Scientist: The target is a bacterial AraC-type arabinose-binding/dimerisation domain-containing protein.
Target sequence: MIKVTHLKPEFKDVRGAITRILNEPKIKINAILRITQKPGTIRGNHYHKKDYHWVYCESGKFRYFEKSMKVKSGRVTSVILKPGDLVLSHPHIAHAMEAITDTVFWAITTEKRQQASYEADTVKLDIVGKK
Starting binder sequence: GDQDEMSLGEFFARLTRSALIQGDREGAIATIDAYLEEAENEAEVQDFLAHLRARGLDEMARLALEMYRQQ

Predicted starting complex, target first:
Amino acid sequence: MIKVTHLKPEFKDVRGAITRILNEPKIKINAILRITQKPGTIRGNHYHKKDYHWVYCESGKFRYFEKSMKVKSGRVTSVILKPGDLVLSHPHIAHAMEAITDTVFWAITTEKRQQASYEADTVKLDIVGKK
Amino acid sequence: GDQDEMSLGEFFARLTRSALIQGDREGAIATIDAYLEEAENEAEVQDFLAHLRARGLDEMARLALEMYRQQ
Repeated sequence: MIKVTHLKPEFKDVRGAITRILNEPKIKINAILRITQKPGTIRGNHYHKKDYHWVYCESGKFRYFEKSMKVKSGRVTSVILKPGDLVLSHPHIAHAMEAITDTVFWAITTEKRQQASYEADTVKLDIVGKK
Repeated sequence: GDQDEMSLGEFFARLTRSALIQGDREGAIATIDAYLEEAENEAEVQDFLAHLRARGLDEMARLALEMYRQQ
């Protein structure tokens, strides 16, 4: 089951609102990516050996997919994420994102986004097949 | 909770559509081929074909069936 956090403003007044997106004081964050995605397209379809990966929906909406590497069934779990939604993708859980509308989301990661360490940490899934 | 479970056939049909939206016909065909390698029986192939058709991808469904029959 995918655990979705529905973020709400921590504080609100006439000036606007403050929403705490991530509250993980013991985890070192090494990268934050802002990603745009056109409707109907899919990104991801891989898992990471070490990376903890938060996905935050800023605008639009998208379908977030997961498949556990420990389950032999041919089932994929998914959930629709809307603005303010946050999910954590754990290491060794395959994930993908399909945009339903024009979508902006963030990837907040614990591993560096350098090509060598990203490639060493990333395993592409047979869900898509080899490319 | 609004979680869904879907078959690999449905997921691969979505991936096939994603490739076509990007103009990547070779990627769409590679996706079909990868699914056919994973499918264990005809029922799984028919599930995939149904999901392709449901997404308006009738040409891809015909191609997938032809590819399956050549195995």
Structures and outcomes alike are computed, not measured: each effect comes from comparing how a structure prediction model scores the interfaces. Is E5S, on the binder's first strand, harmful or helpful?

Colleague: Neither, by the prediction. E5 only grazes target residues R75, V76 and T77. In its place, S5 is modelled making hydrogen bonds to target R75, one of them through its own backbone. Those new bonds bring no predicted gain, perhaps because a small polar residue simply replaces another polar one at a lightly used spot. The working design keeps E5.

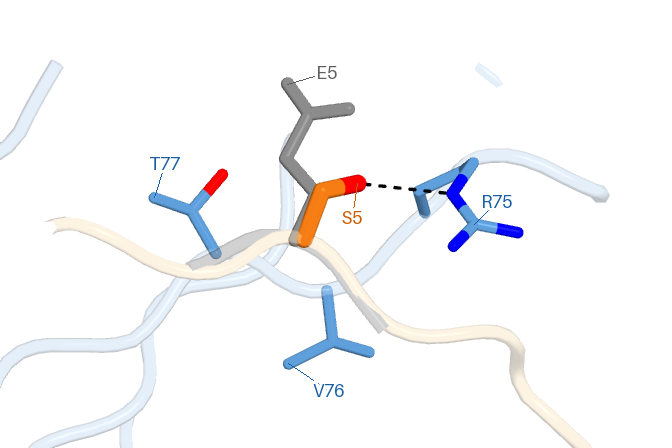
Close-up of E5S, with the old side chain in gray, the new one in orange and target residues R75, V76 and T77 in blue. The close-ups each come from a single predicted structure, whose polar contacts are dashed; the description keeps to bonds found in a majority of the models.

Scientist: If I introduce R14H, on the first helix, does binding go down?

Colleague: Yes, it is predicted to drop, and by a lot. R14 forms a salt bridge with target E98 and lies against target F65, while sitting near the like-charged R63 of the target. For H14 the model settles on no reliable placement, so there are no new contacts to read. A likely reason is charge: histidine is smaller and mostly neutral, so it is a poor substitute for arginine beside an acidic residue. R14 stays.

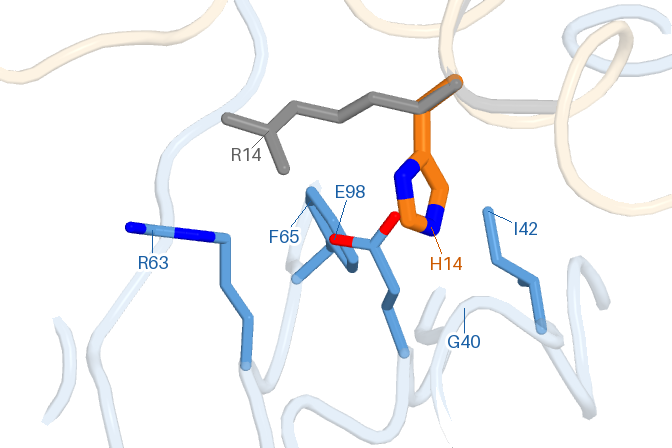
Close-up of R14H, laid onto the earlier design's pose, with target residues R63, F65 and E98 among those drawn.

Scientist: Evaluate D2N, in the loop at the start of the chain: better binder, worse binder, or equivalent?

Colleague: Equivalent, as far as the prediction can tell. D2 makes only marginal contact with target S78 and V79, and N2 does the same. The neighbouring binder residue Q3 picks up some packing against target T77, without a visible benefit. Removing a charge probably matters little where the side chain has so little to interact with. The working design is unchanged.

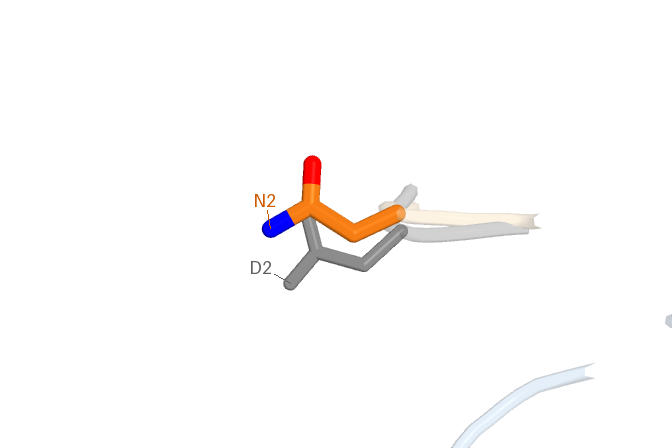
Close-up of D2N, where no target residue is close enough to be drawn.

Scientist: I would like to know how the M6E variant compares with the working design in its affinity for the target.

Colleague: It is predicted to fall far short. M6, on the first strand, packs against target F65 and V76, and its backbone pairs with that of V76. With E6, the modelled complex no longer has a dependable arrangement. The inference is one of polarity: a negative charge is badly suited to a place where an oily side chain rests on phenylalanine and valine. M6 is kept.

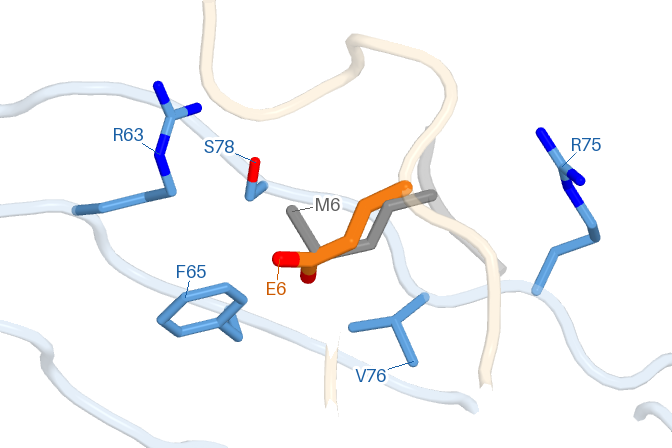
Close-up of M6E, laid onto the earlier design's pose, with target residues F65 and V76 among those drawn.

Scientist: Does L8V, at the start of the first helix, reduce binding to the target?

Colleague: No, binding is predicted to hold. L8 packs on target G74 and I127, and its backbone hydrogen-bonds with the backbone of G74. V8 keeps that backbone bond and the G74 contact, and touches V128 instead of I127. Valine is smaller but still hydrophobic, which probably explains why the exchange costs nothing noticeable. It isn't carried forward, so L8 remains.

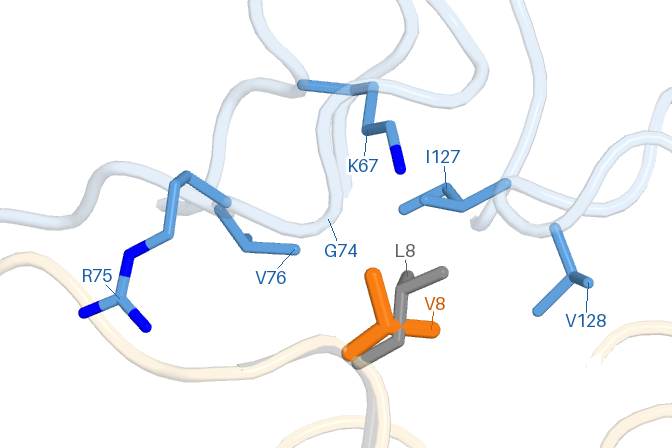
Close-up of L8V, with target residues G74, I127 and V128 among those drawn.

Scientist: Tag the D4V variant, on the first strand, with one of: better, worse, tie.

Colleague: Better, according to the prediction. D4 forms a salt bridge with target R63, and its backbone pairs with the backbone of target S78. V4 gives up the salt bridge but keeps the backbone pairing, and its backbone makes a further hydrogen bond to S78. So the strand's hold on the target edge survives, and the lost charge pair seems to be worth less than it looks. The contacts don't fully account for the gain. D4V becomes part of the working design.

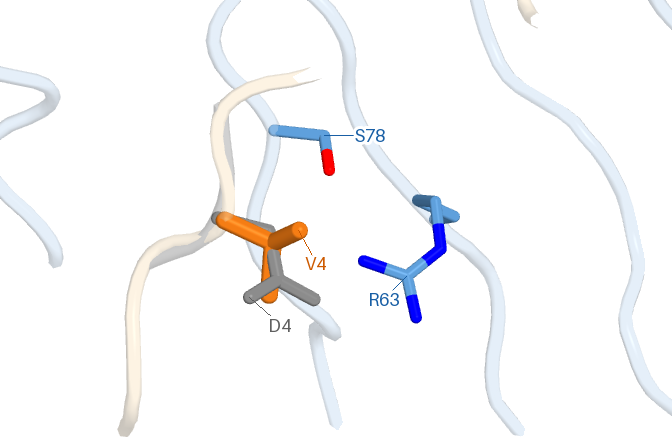
Close-up of D4V, with target residues R63 and S78.

Scientist: Now the first helix again. Is F11I harmful or helpful?

Colleague: Harmful, and severely so in the prediction. F11 reaches more of the target than most binder side chains do, packing on N45, F65, V76, A96 and I127. With I11, the model offers no trustworthy pose. Isoleucine is also hydrophobic, so greasiness alone is evidently not enough; the likely shortfall is the size and flat aromatic ring of phenylalanine. F11 stays.

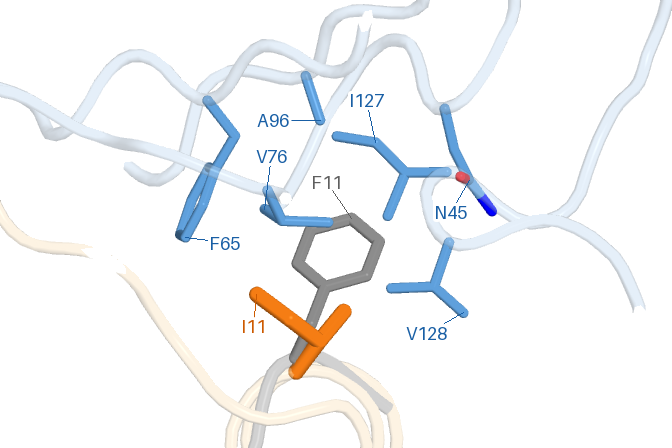
Close-up of F11I, with target residues N45, F65, V76, A96 and I127 among those drawn.

Scientist: So if I introduce E5I, does binding go down?

Colleague: Yes, it is predicted to drop, though not as drastically as with F11I. In the current model E5 forms a salt bridge with target R75, where the starting design showed only a glancing contact. I5 can merely pack against that arginine. The probable reason is polarity: serine at this position could still hydrogen-bond to R75 and came out level, whereas isoleucine's side chain has nothing polar to offer. E5 is retained.

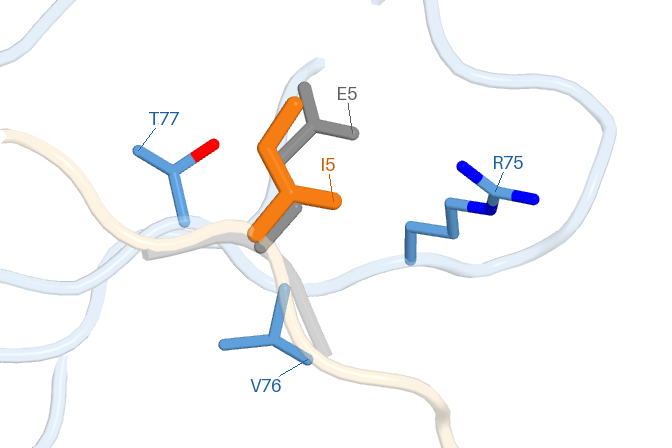
Close-up of E5I, with target residues R75, V76 and T77.

Scientist: Evaluate S18T, further along the first helix: better binder, worse binder, or equivalent?

Colleague: A much worse binder, by the prediction. S18 packs on target T41 and I42, and its side chain hydrogen-bonds to the backbone of I42. For T18, the position of the binder on the target becomes uncertain. Threonine keeps the hydroxyl, so loss of polarity can't be the explanation; the extra methyl group may be too much for a tight spot. S18 is kept.

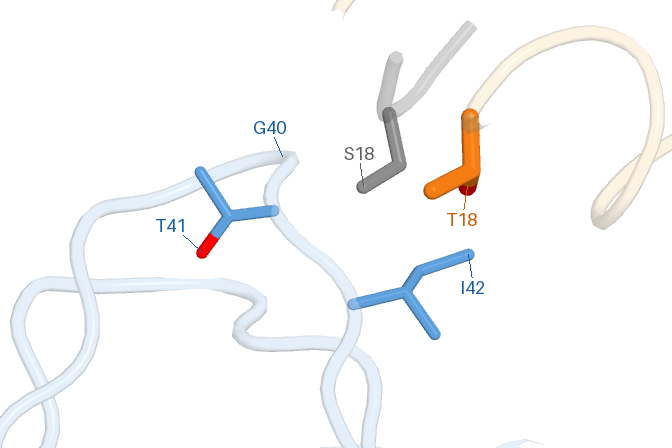
Close-up of S18T, with target residues G40, T41 and I42.

Scientist: How does the double variant R14Q/L15F compare with the working design in its affinity for the target?

Colleague: It is expected to fall far short. R14 has its salt bridge with target E98 and its packing on F65, while L15 packs on target I42 and N45. Neither Q14 nor F15 is placed with any confidence. Glutamine has no charge to pair with E98, which fits the poor result for histidine there. Still, the two substitutions arrive together, so the share due to L15F is unknown. Both original residues stay.

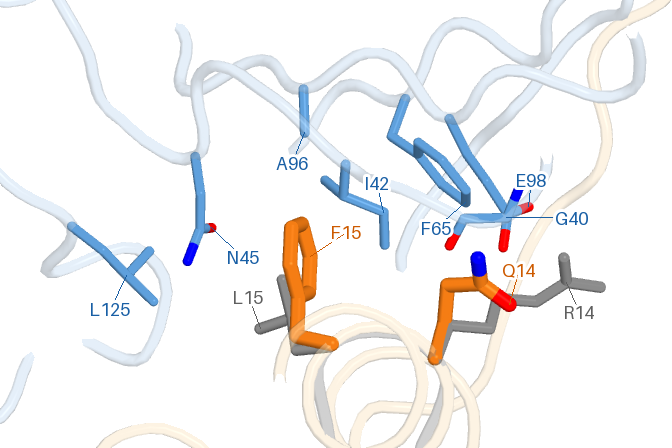
Close-up of R14Q/L15F, laid onto the earlier design's pose, with target residues I42, N45, F65 and E98 among those drawn.

Scientist: Does S7T/F12T, one change on the first strand and one on the first helix, reduce binding to the target?

Colleague: No, it is predicted to increase it. Residue 7 skims target G74 and R75 both before and after. F12 has no lasting contact in the current model, while T12 packs on target V128. A large aromatic ring with little to rest on may be poorly used there, and a smaller, more polar residue may suit the edge better. The pair was tried only together, so neither substitution can claim the gain. Both enter the working design.

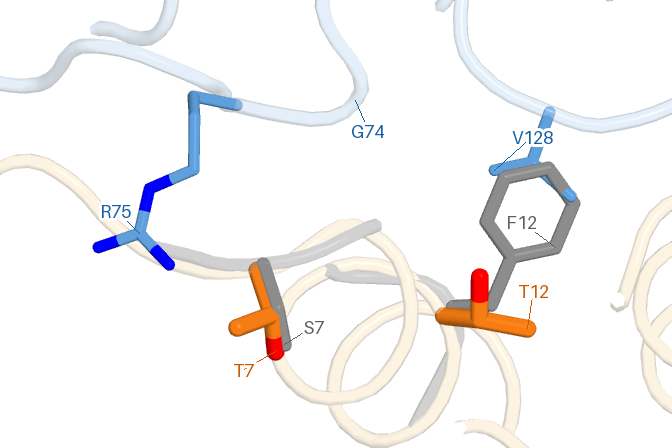
Close-up of S7T/F12T, with target residues G74, R75 and V128.

Scientist: Tag the Q22R variant, near the end of the first helix, with one of: better, worse, tie.

Colleague: Worse, and by a wide margin in the prediction. Q22 has only a slight contact with target T41, so there is little obvious to lose. Yet with R22 the model can't place the binder reliably. Arginine is bulkier and charged, and either property might disturb the neighbouring fit, but the contacts don't show which. Q22 stays.

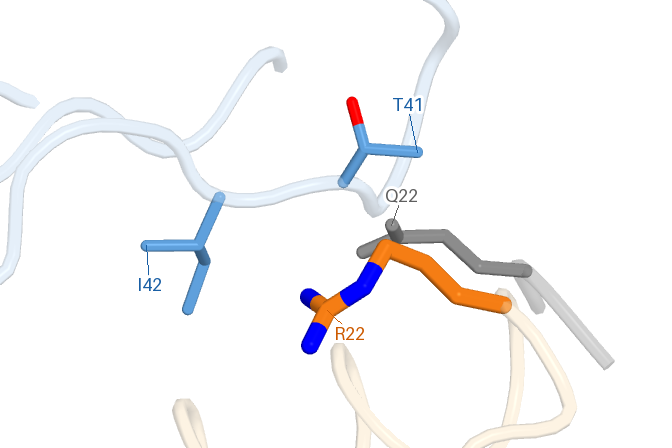
Close-up of Q22R, with target residues T41 and I42.

Scientist: Is E37K, on the second helix, harmful or helpful?

Colleague: Helpful, according to the prediction. The contacts don't say why. Neither E37 nor K37 has a steady contact with the target, and the model even loses two contacts elsewhere: F11 with target I127, and T12 with target V128. The substitution reverses a charge away from the direct interface, so any benefit would have to be indirect. It is carried forward, with that doubt attached.

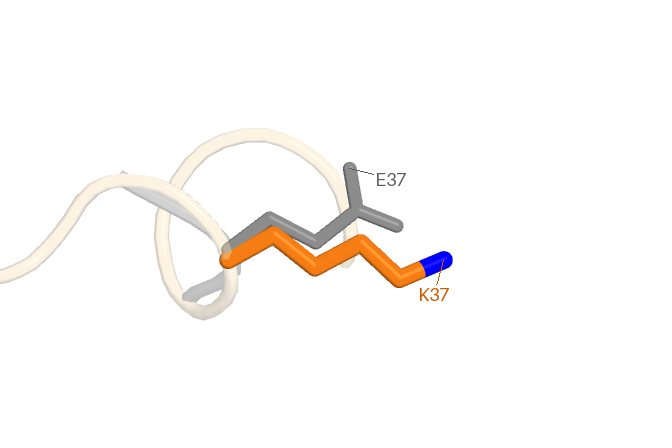
Close-up of E37K, where no target residue is close enough to be drawn.

Scientist: If I introduce S18L, does binding go down?

Colleague: Yes, a steep drop is predicted. S18 is still packed on target T41 and I42 and bonded through its side chain to the backbone of I42. L18 gives no pose worth trusting. Leucine is larger and can't hydrogen-bond through its side chain. Since threonine, which keeps the hydroxyl, also fails here, size looks like the common problem. S18 remains.

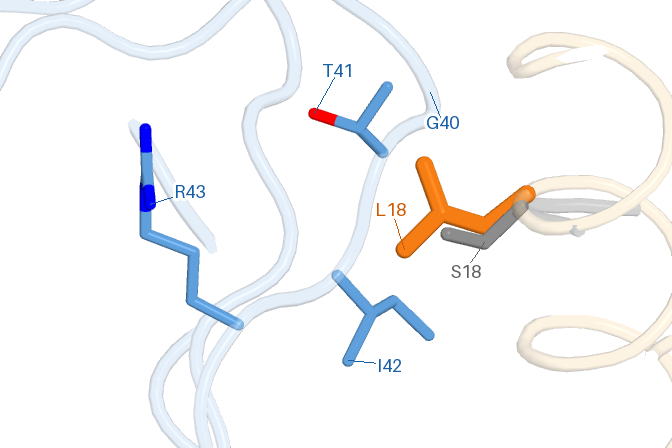
Close-up of S18L, laid onto the earlier design's pose, with target residues T41 and I42 among those drawn.

Scientist: Evaluate L8S: better binder, worse binder, or equivalent?

Colleague: A far worse binder, by the prediction. L8 packs on target G74 and V128 and shares a backbone hydrogen bond with G74. S8 loses that bond and keeps only a faint contact with V128. Binder E5 regains its salt bridge with target R75, but that doesn't rescue the variant. Valine was tolerated at this position, so the likely requirement is a hydrophobic side chain, which serine is not. L8 is kept.

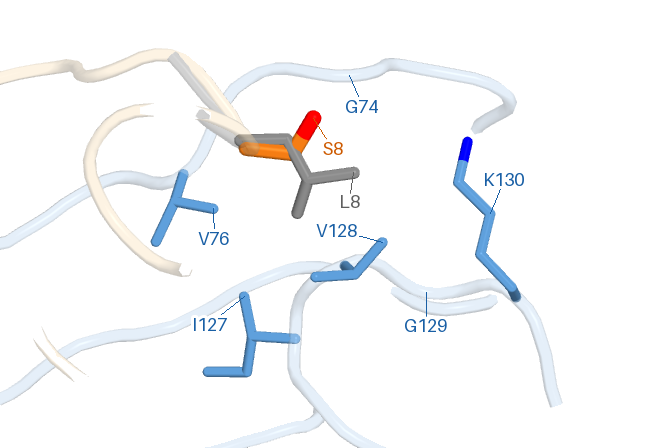
Close-up of L8S, with target residues G74 and V128 among those drawn.

Scientist: How does T7W/R14D compare with the working design in its affinity for the target?

Colleague: It is predicted to fall far short. T7 only brushes target G74 and R75, while R14 holds its salt bridge with E98. Neither W7 nor D14 has a dependable position in the model. Aspartate puts a negative charge near the negative E98, a plausible cause of trouble. The effect of T7W can't be separated from it, however. T7 and R14 stay.

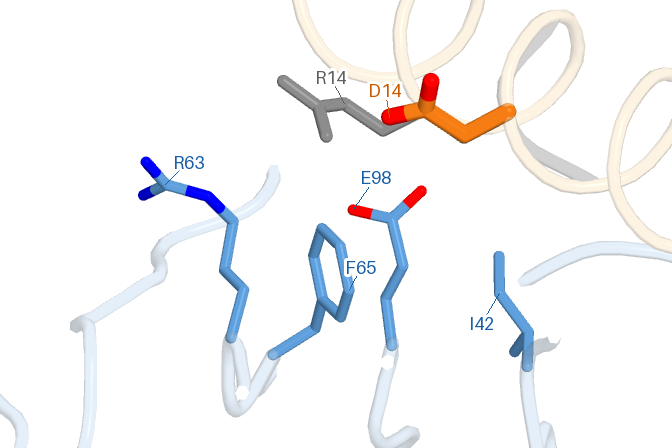
Close-up of R14D from the T7W/R14D variant, laid onto the earlier design's pose, with target residues R63, F65 and E98 among those drawn.

Scientist: Does E38M/E40F, at the end of the second helix and in the loop after it, reduce binding to the target?

Colleague: Yes, the prediction has it reduced, though not drastically. E38 packs on target K130, and E40 forms a salt bridge with target K131. M38 shifts to V128 and G129, while F40 finds no steady partner. F11 and T12 regain contacts with I127 and V128, but L8 loses its contact with V128. Giving up negative charge beside two lysines is a reasonable explanation, though the two substitutions can't be judged separately. Both glutamates stay.

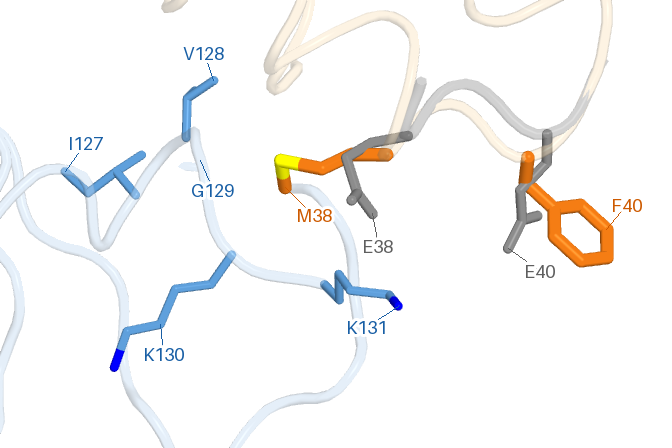
Close-up of E38M/E40F, with target residues V128, G129, K130 and K131 among those drawn.

Scientist: Which design is the overall best, then?

Colleague: The one carrying D4V, S7T, F12T and E37K, which is predicted to be far better than the starting binder.
Final binder sequence: GDQVEMTLGEFTARLTRSALIQGDREGAIATIDAYLKEAENEAEVQDFLAHLRARGLDEMARLALEMYRQQ

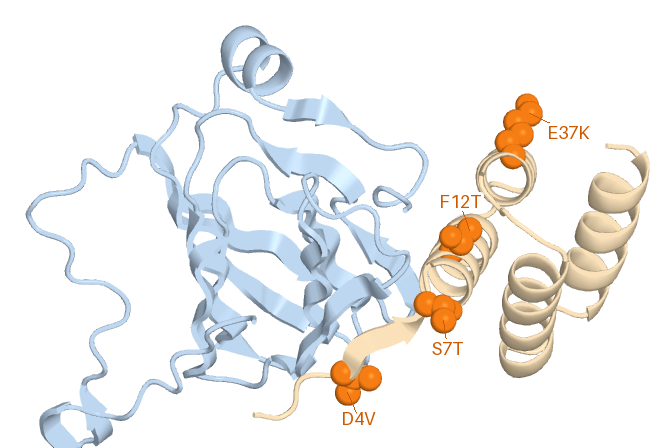
The whole final complex, with the target in pale blue, the binder in pale orange and the side chains that differ from the start as orange spheres.

Scientist: What does this target want from a binder?

Colleague: The predictions favor a first strand and first helix that carry most of the interface. M6 should stay hydrophobic against target F65 and V76, and F11 should stay a large aromatic. Position 8 accepts leucine or valine but not serine. Position 14 wants arginine, facing target E98: histidine failed alone, and glutamine and aspartate failed in company. Position 18 wants serine, small enough to fit beside T41 and I42 and able to bond to the I42 backbone.

Elsewhere the demands are looser or less certain. Position 4 does better with valine than aspartate, as long as the strand keeps its backbone pairing with S78. Position 5 should be polar, near R75. Threonines at 7 and 12 are favored as a pair, and K37 is favored for reasons the contacts don't reveal. Glutamates at 38 and 40 suit K130 and K131, though they were only tested together.

What to avoid is a charge on the oily patch at position 6, added bulk at position 18, arginine at position 22, and the loss of positive charge at position 14.